# Minibinder design review: a VapC family toxin

The target is a type II toxin-antitoxin system VapC family toxin from Actinomycetes: MVSFNGPVVYDAGALLAAERGDDRMRALHRRFLLHGISPDVPSPVLTQAWRDGSRQVGLTRLLKGCAVLPTDEEVAKHAGVLLRMSRTCDAVDAIVVATAMKYAATVVTSDPKDLQQISDAAAFHLGLVEV

The starting minibinder has 75 residues: MKSEDEILDEMAKAIIEYRKKHGNRTPVSEIMAELGKENPEFRELMESQGFDLEKPNDETNQAFYSAVKRALEEQ

Predicted starting complex, target first:
Amino acid sequence: MVSFNGPVVYDAGALLAAERGDDRMRALHRRFLLHGISPDVPSPVLTQAWRDGSRQVGLTRLLKGCAVLPTDEEVAKHAGVLLRMSRTCDAVDAIVVATAMKYAATVVTSDPKDLQQISDAAAFHLGLVEV
Amino acid sequence: MKSEDEILDEMAKAIIEYRKKHGNRTPVSEIMAELGKENPEFRELMESQGFDLEKPNDETNQAFYSAVKRALEEQ
Repeated sequence: MVSFNGPVVYDAGALLAAERGDDRMRALHRRFLLHGISPDVPSPVLTQAWRDGSRQVGLTRLLKGCAVLPTDEEVAKHAGVLLRMSRTCDAVDAIVVATAMKYAATVVTSDPKDLQQISDAAAFHLGLVEV
Repeated sequence: MKSEDEILDEMAKAIIEYRKKHGNRTPVSEIMAELGKENPEFRELMESQGFDLEKPNDETNQAFYSAVKRALEEQ
């Protein structure tokens, strides 16, 4: 059972799952909204998923219940430190992890291994829900 | 005498209660600073876990956030 106690961040895999109509992702998103949780989407994550909104009805519908967050200087610098510590180069994954740390949030992702690699390098216990 | 786990549980409960009243958009560092202004015993608890009330930011409090995250998941 997924915890509904705190904030949630979506990565691109979560957005794409919602777009293709994945039943687990849709049910999870609805449960967050019913518990008063508006999932956070870092703006670079949206960049990875957004192409032509008129043809992305599932994504557009999902985003109505989300908050798209800008990446400020503090999060951007923190993400850079995370890339150095993990010896990885995916800036968007690092921004997702830095955002989750800032709010002590759980991340909904389709590929937890890449995020876990970053968080493990920082000795951070990252809460992950795979979809 | 309180164990580290008991301290972390108290912190997690305070964060959950704060979020019920104020929503989920406040950084954890700011929640702890706000709670510490109103409760000196809680401030001492936060400082014992390494929380920096004078310079709250996510990068410098990384180990603290990891402990808070772990405790929140156990609630």

The site centres on target residues Met101 to Thr106 and Ala123 to His125, which meet binder helix 4. Binder helix 1 and the following loop reach target Pro7 and Asp40, while binder Val28 pairs its backbone with that of target Lys102.

Every structure and binding outcome here is computed rather than measured. Each design applies swaps to the reference, the best binder so far.

## 1. p.Arg25Tyr + p.Lys69Leu

Binder loop residue Arg25 forms a salt bridge with target Asp40. Lys69, on binder helix 4, hydrogen-bonds to target Thr106 and the Ala104 backbone. Grafting both swaps onto the reference greatly loosens its predicted grip. No reliable pose emerges; lost polar pairing is a plausible cause, but neither swap is isolated.

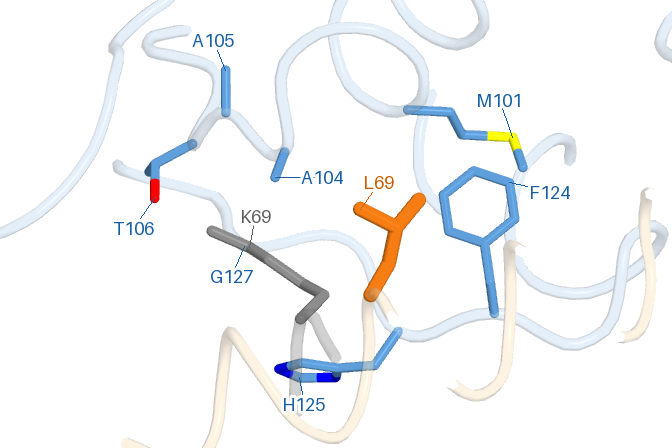
p.Lys69Leu near target Ala104, Thr106 and Phe124, with the old side chain gray, the new orange and target residues blue. These views use one predicted model apiece and draw its polar contacts as dashes; the text counts only contacts that most of the models share.

## 2. p.Asn24Tyr + p.Glu73Asp

Binder loop residue Asn24 rests against target Pro7, and Glu73, on binder helix 4, hydrogen-bonds to target His125. The predicted verdict is strongly stabilizing for binding, and this becomes the reference. Asp73 keeps the bond, while Tyr24 spreads across target Asn5, Gly6, Pro7 and Ile37. The ring probably buries more surface, though either swap may contribute.

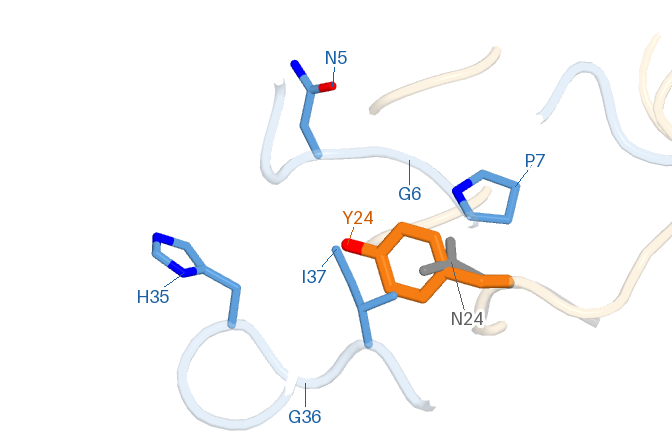
p.Asn24Tyr near target Asn5, Gly6, Pro7 and Ile37.

## 3. p.Lys69Tyr + p.Arg70Leu

Binder Lys69 lies along target Ala104, Ala105, Phe124 and His125, and binder Arg70 also meets His125. The pair leaves a much weaker predicted binder. Tyr69 bonds to the target backbone at Ala105 and Gly127, and Leu70 still meets His125. Binder Asn57 and Tyr65 lose contacts, however, suggesting a poorer overall fit.

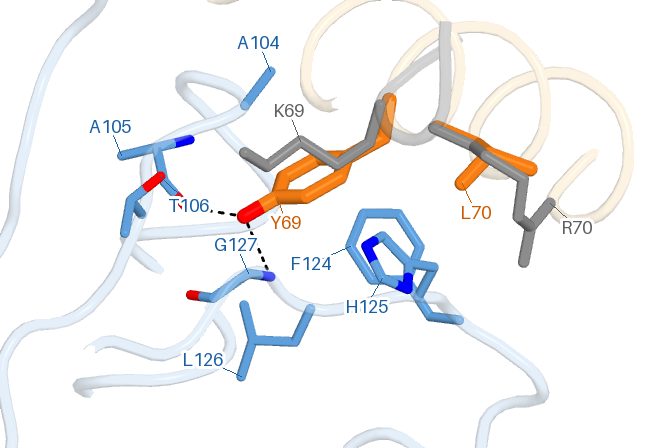
p.Lys69Tyr + p.Arg70Leu near target Ala105, His125 and Gly127.

## 4. p.Asn57Glu + p.Lys69Arg

Binder loop residue Asn57 hydrogen-bonds to target Glu74, as binder Lys69 does to target Thr106. The computed verdict is a loss. Glu57 puts a negative charge beside Glu74, and Arg69 trades the Thr106 bond for one to the target's Ala104 backbone. Repulsion between the acids probably contributes.

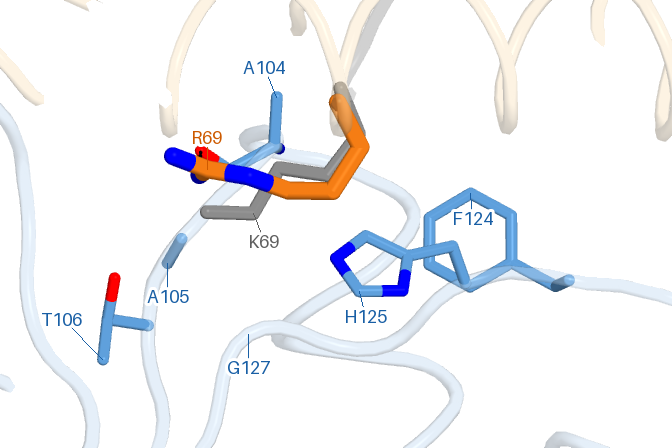
p.Lys69Arg near target Ala104, Thr106 and His125.

## 5. p.Tyr24Ile + p.Arg70Thr

Binder Tyr24 covers the target's Pro7 patch, and binder Arg70 leans on target His125. This variant is predicted to perform worse than the reference. Ile24 no longer reaches target Asn5, and Thr70 only grazes His125, so the shorter side chains may cover too little surface.

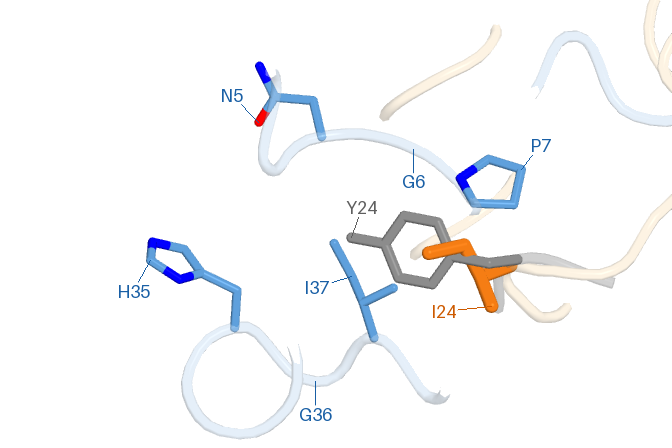
p.Tyr24Ile near target Asn5, Pro7 and Ile37.

## 6. p.Lys69Gln

Binder Lys69 bonds to target Thr106 and lies against the neighbouring loops. The swap's expected effect is to leave binding about as it is, and the reference stays. Gln69 drops the bond but still meets target Ala104, Phe124 and His125, suggesting that neither that bond nor the charge is essential.

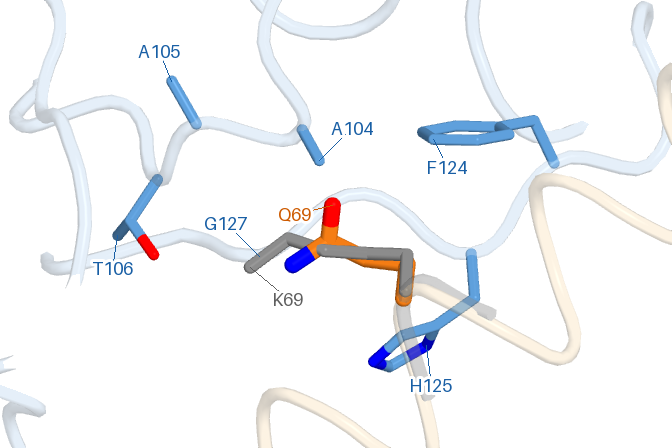
p.Lys69Gln near target Ala104, Thr106 and Phe124.

## 7. p.Arg19Lys + p.Lys69Met

Arg19, on binder helix 1, bonds to the target backbone at Tyr103 and Ala104; binder Lys69 reaches target Thr106 and His125. Adding these swaps sharply loosens the modelled grip. Lys19 keeps the Tyr103 bond but loses Ala104, while Met69 touches only target Ala104 and Phe124. Thinner contact at either position could be responsible.

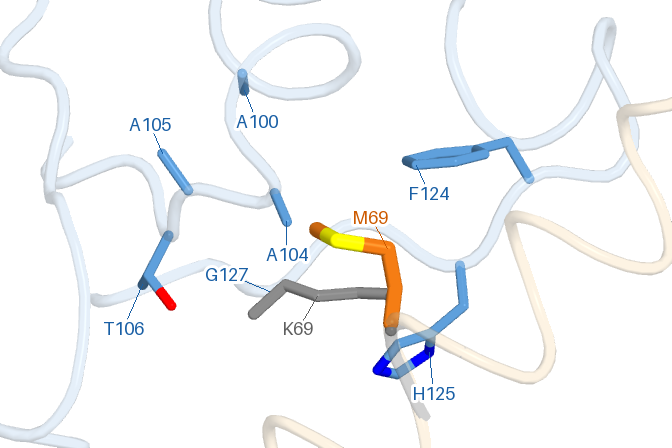
p.Lys69Met near target Ala104, Phe124 and His125.

## 8. p.Arg19Val + p.Tyr24Phe

Binder Arg19 and Tyr24 both touch target Gly6 and Pro7. The pair is predicted to be severely destabilizing for binding. With no dependable pose, contacts cannot explain the result, although valine lacks arginine's reach and phenylalanine lacks tyrosine's hydroxyl.

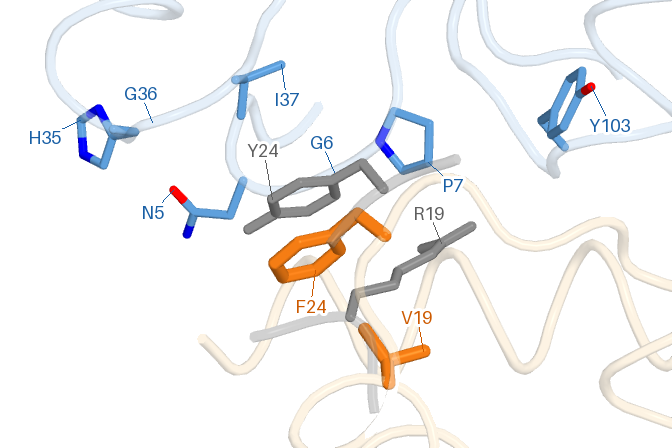
p.Arg19Val + p.Tyr24Phe near target Pro7, Ile37 and Tyr103.

## 9. p.Arg25Val

Binder Arg25 pairs its positive charge with target Asp40. This swap alone leaves a far weaker predicted binder, with no trustworthy placement on the target. Valine cannot form the salt bridge, nor can the tyrosine of design 1, so the bridge is probably an anchor.

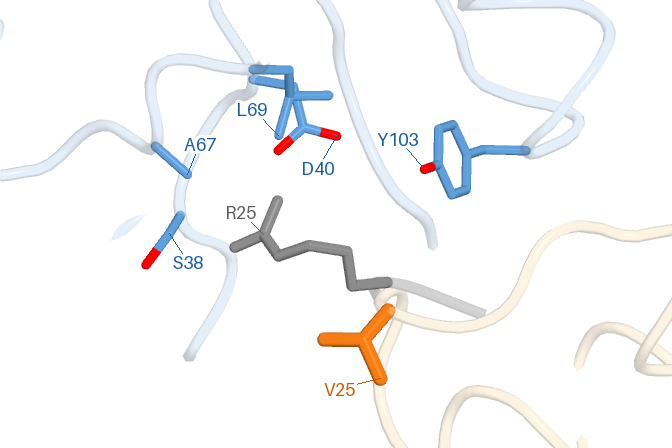
p.Arg25Val laid onto the reference's pose, near target Ser38, Asp40 and Tyr103.

## 10. p.Tyr24Ser + p.Gln62Glu

Binder Tyr24 spans the target's Pro7 patch, and Gln62, on binder helix 4, sits against target Met101. The computed verdict is a large loss. Ser24 hardly reaches Pro7, and Glu62 only skims target His78, Met101, Ala122 and Phe124. Lost ring packing and a charge beside largely nonpolar surface may both cost.

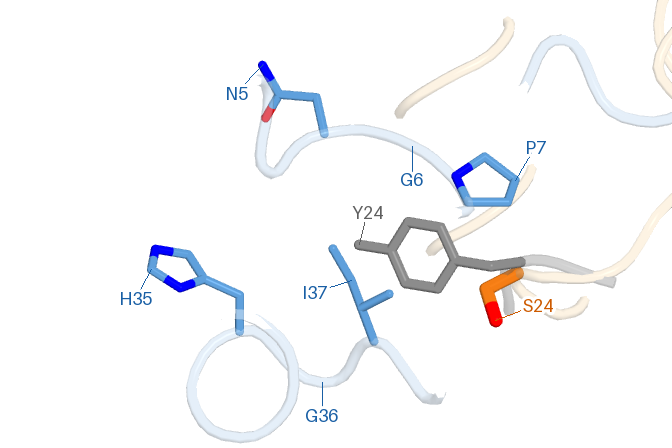
p.Tyr24Ser near target Pro7 and Ile37.

## 11. p.Ile16Gln + p.Asp73His

Ile16, on binder helix 1, touches target Asn5, and binder Asp73 bonds to target His125. The variant is expected to perform far worse than the reference. Gln16 and His73 make only glancing contact. Losing the His125 bond may matter, as may replacing a hydrophobic helix residue with a polar one.

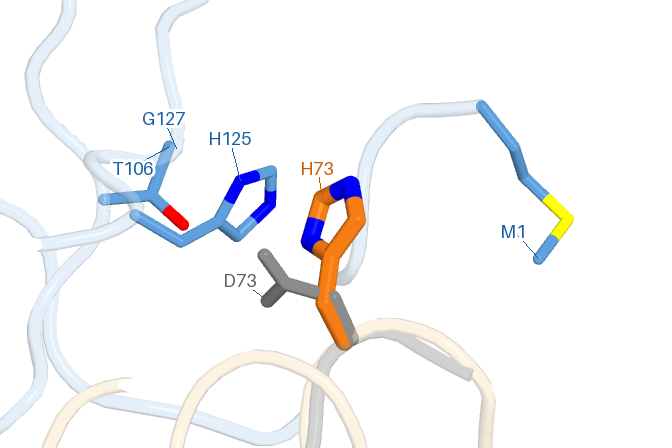
p.Asp73His near target Met1 and His125.

## 12. p.Val28Ile + p.Tyr65Trp

Val28, on binder helix 2, meets target Lys102 to Ala104; Tyr65, on binder helix 4, meets target Phe124. Together the swaps leave predicted binding about as it is, and neither is kept. Ile28 preserves the backbone bond to Lys102 and Trp65 stays on Phe124, so similar chemistry apparently does the same job.

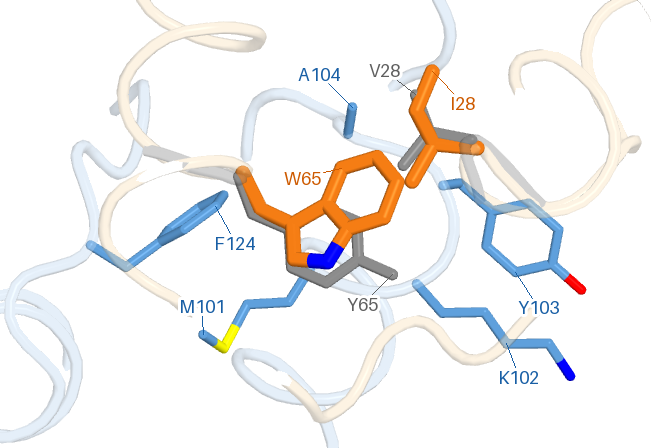
p.Val28Ile + p.Tyr65Trp near target Lys102, Ala104 and Phe124.

## 13. p.Arg19Met + p.Leu72Phe

Binder Arg19 bonds to the target backbone, while Leu72, on binder helix 4, just brushes target Ala104. Grafting these swaps on leaves the predicted grip essentially unchanged, and the reference stays. Met19 keeps only target Pro7, but Phe72 reaches target Ser3 and Asn5 to Pro7. New packing may offset the lost bonds.

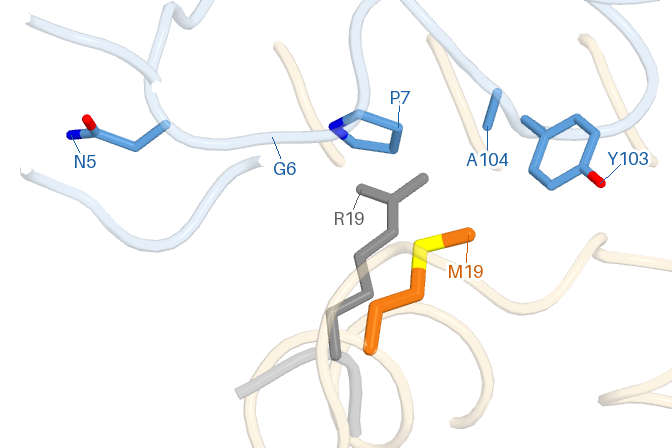
p.Arg19Met near target Pro7, Tyr103 and Ala104.

## 14. p.Gln62Tyr

Binder Gln62 rests on target Met101. The swap is predicted to be stabilizing for binding and joins the reference. Tyr62 hydrogen-bonds to target His78 and lies against target Met85, Met101 and Ala122. A ring with a polar tip plausibly suits this methionine-rich surface bordered by histidine.

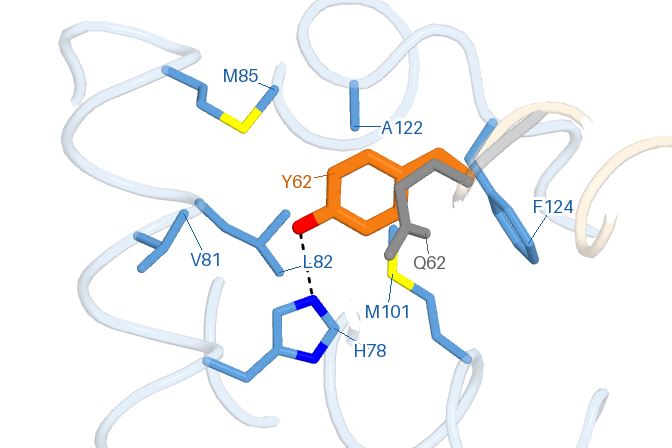
p.Gln62Tyr near target His78, Met85 and Met101.

## 15. p.Asp73Glu

Binder Asp73 hydrogen-bonds to target His125. Restoring glutamate leaves a weaker predicted binder. The bond survives, but binder Ile16, Arg19 and Tyr24 lose contacts as others form at target Ser38. The shorter acid may seat the binder better, and probably contributes to the gain in design 2.

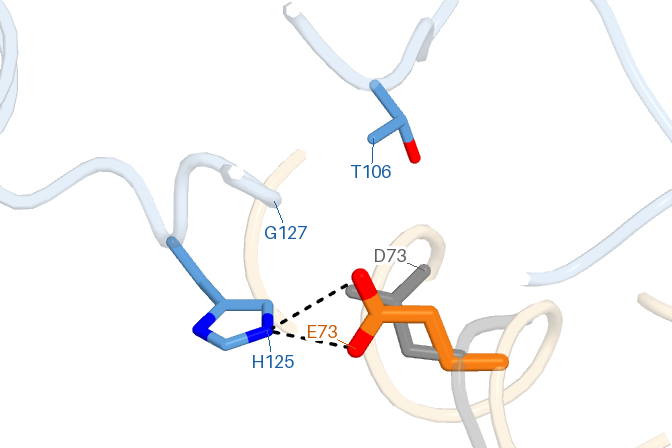
p.Asp73Glu near target Thr106 and His125.

## 16. p.Tyr62Lys

Binder Tyr62 engages target His78, Met85, Met101 and Ala122. The computed verdict is a heavy loss. The binder shifts, with Lys62 bonding to the target's Ala122 backbone and touching its Phe124. Charge seems poorly suited here, consistent with the glutamate in design 10.

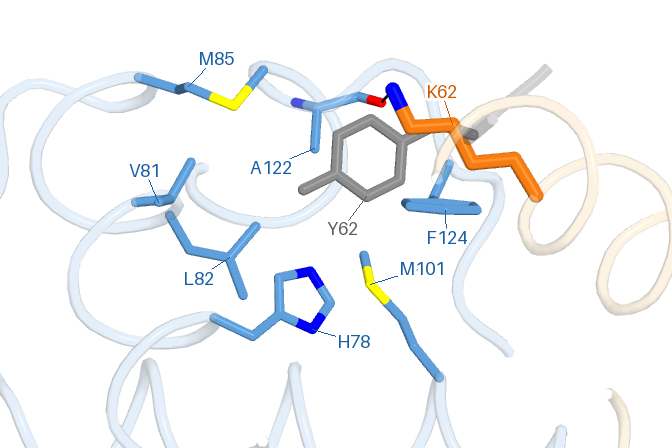
p.Tyr62Lys near target His78, Ala122 and Phe124.

## 17. p.Ile16Val + p.Tyr62Gly

Binder Ile16 touches target Asn5, and binder Tyr62 covers target His78 and Met85. This variant is predicted to perform better than the reference and replaces it. Val16 makes no lasting contact and Gly62 very little, but binder Glu59 gains a salt bridge with target Arg84, and binder Asn57 meets target His78. Removing the ring may let that loop approach, though neither swap is tested alone.

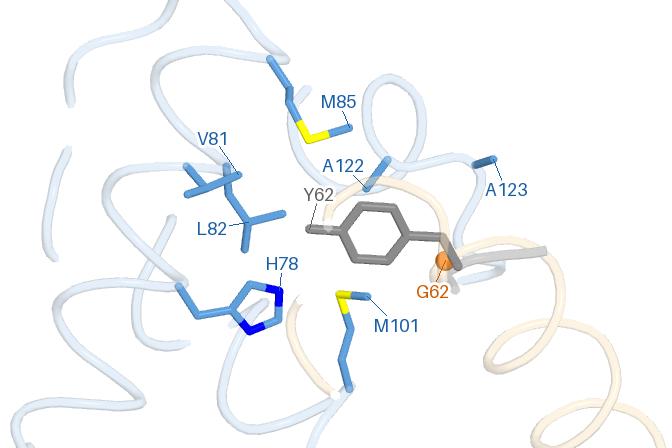
p.Tyr62Gly near target His78, Met85 and Met101.

## What the predictions favor

The best design carries p.Ile16Val + p.Asn24Tyr + p.Gln62Gly + p.Glu73Asp and is predicted to bind far better than the start: MKSEDEILDEMAKAIVEYRKKHGYRTPVSEIMAELGKENPEFRELMESQGFDLEKPNDETNGAFYSAVKRALDEQ

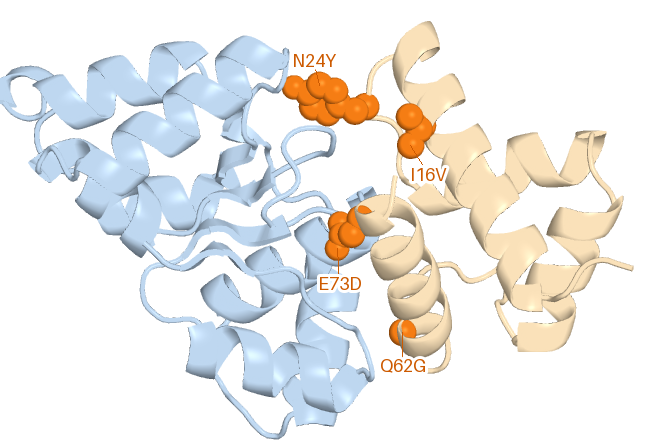
The final complex, with the target pale blue, the binder pale orange and side chains that differ from the start as orange spheres.

The predictions favor a binder loop with Arg25 facing target Asp40 and Tyr24 covering target Pro7 and Ile37. Nearby, binder Arg19 and Val28 bond to the target backbone. On binder helix 4, they favor aspartate over glutamate at 73, although its bond to target His125 is not among the final design's main contacts. They accept tyrosine or tryptophan at 65 against target Phe124, and lysine or glutamine at 69.

Binder position 62 fares best uncharged: tyrosine packs directly, while glycine, alongside Val16, accompanies a new salt bridge to target Arg84. The predictions argue most clearly against removing binder Arg25 or placing lysine at 62. Smaller residues at binder position 24, an acid at 57, and hydrophobic or aromatic residues at 69 also look risky, though that evidence comes only from paired swaps.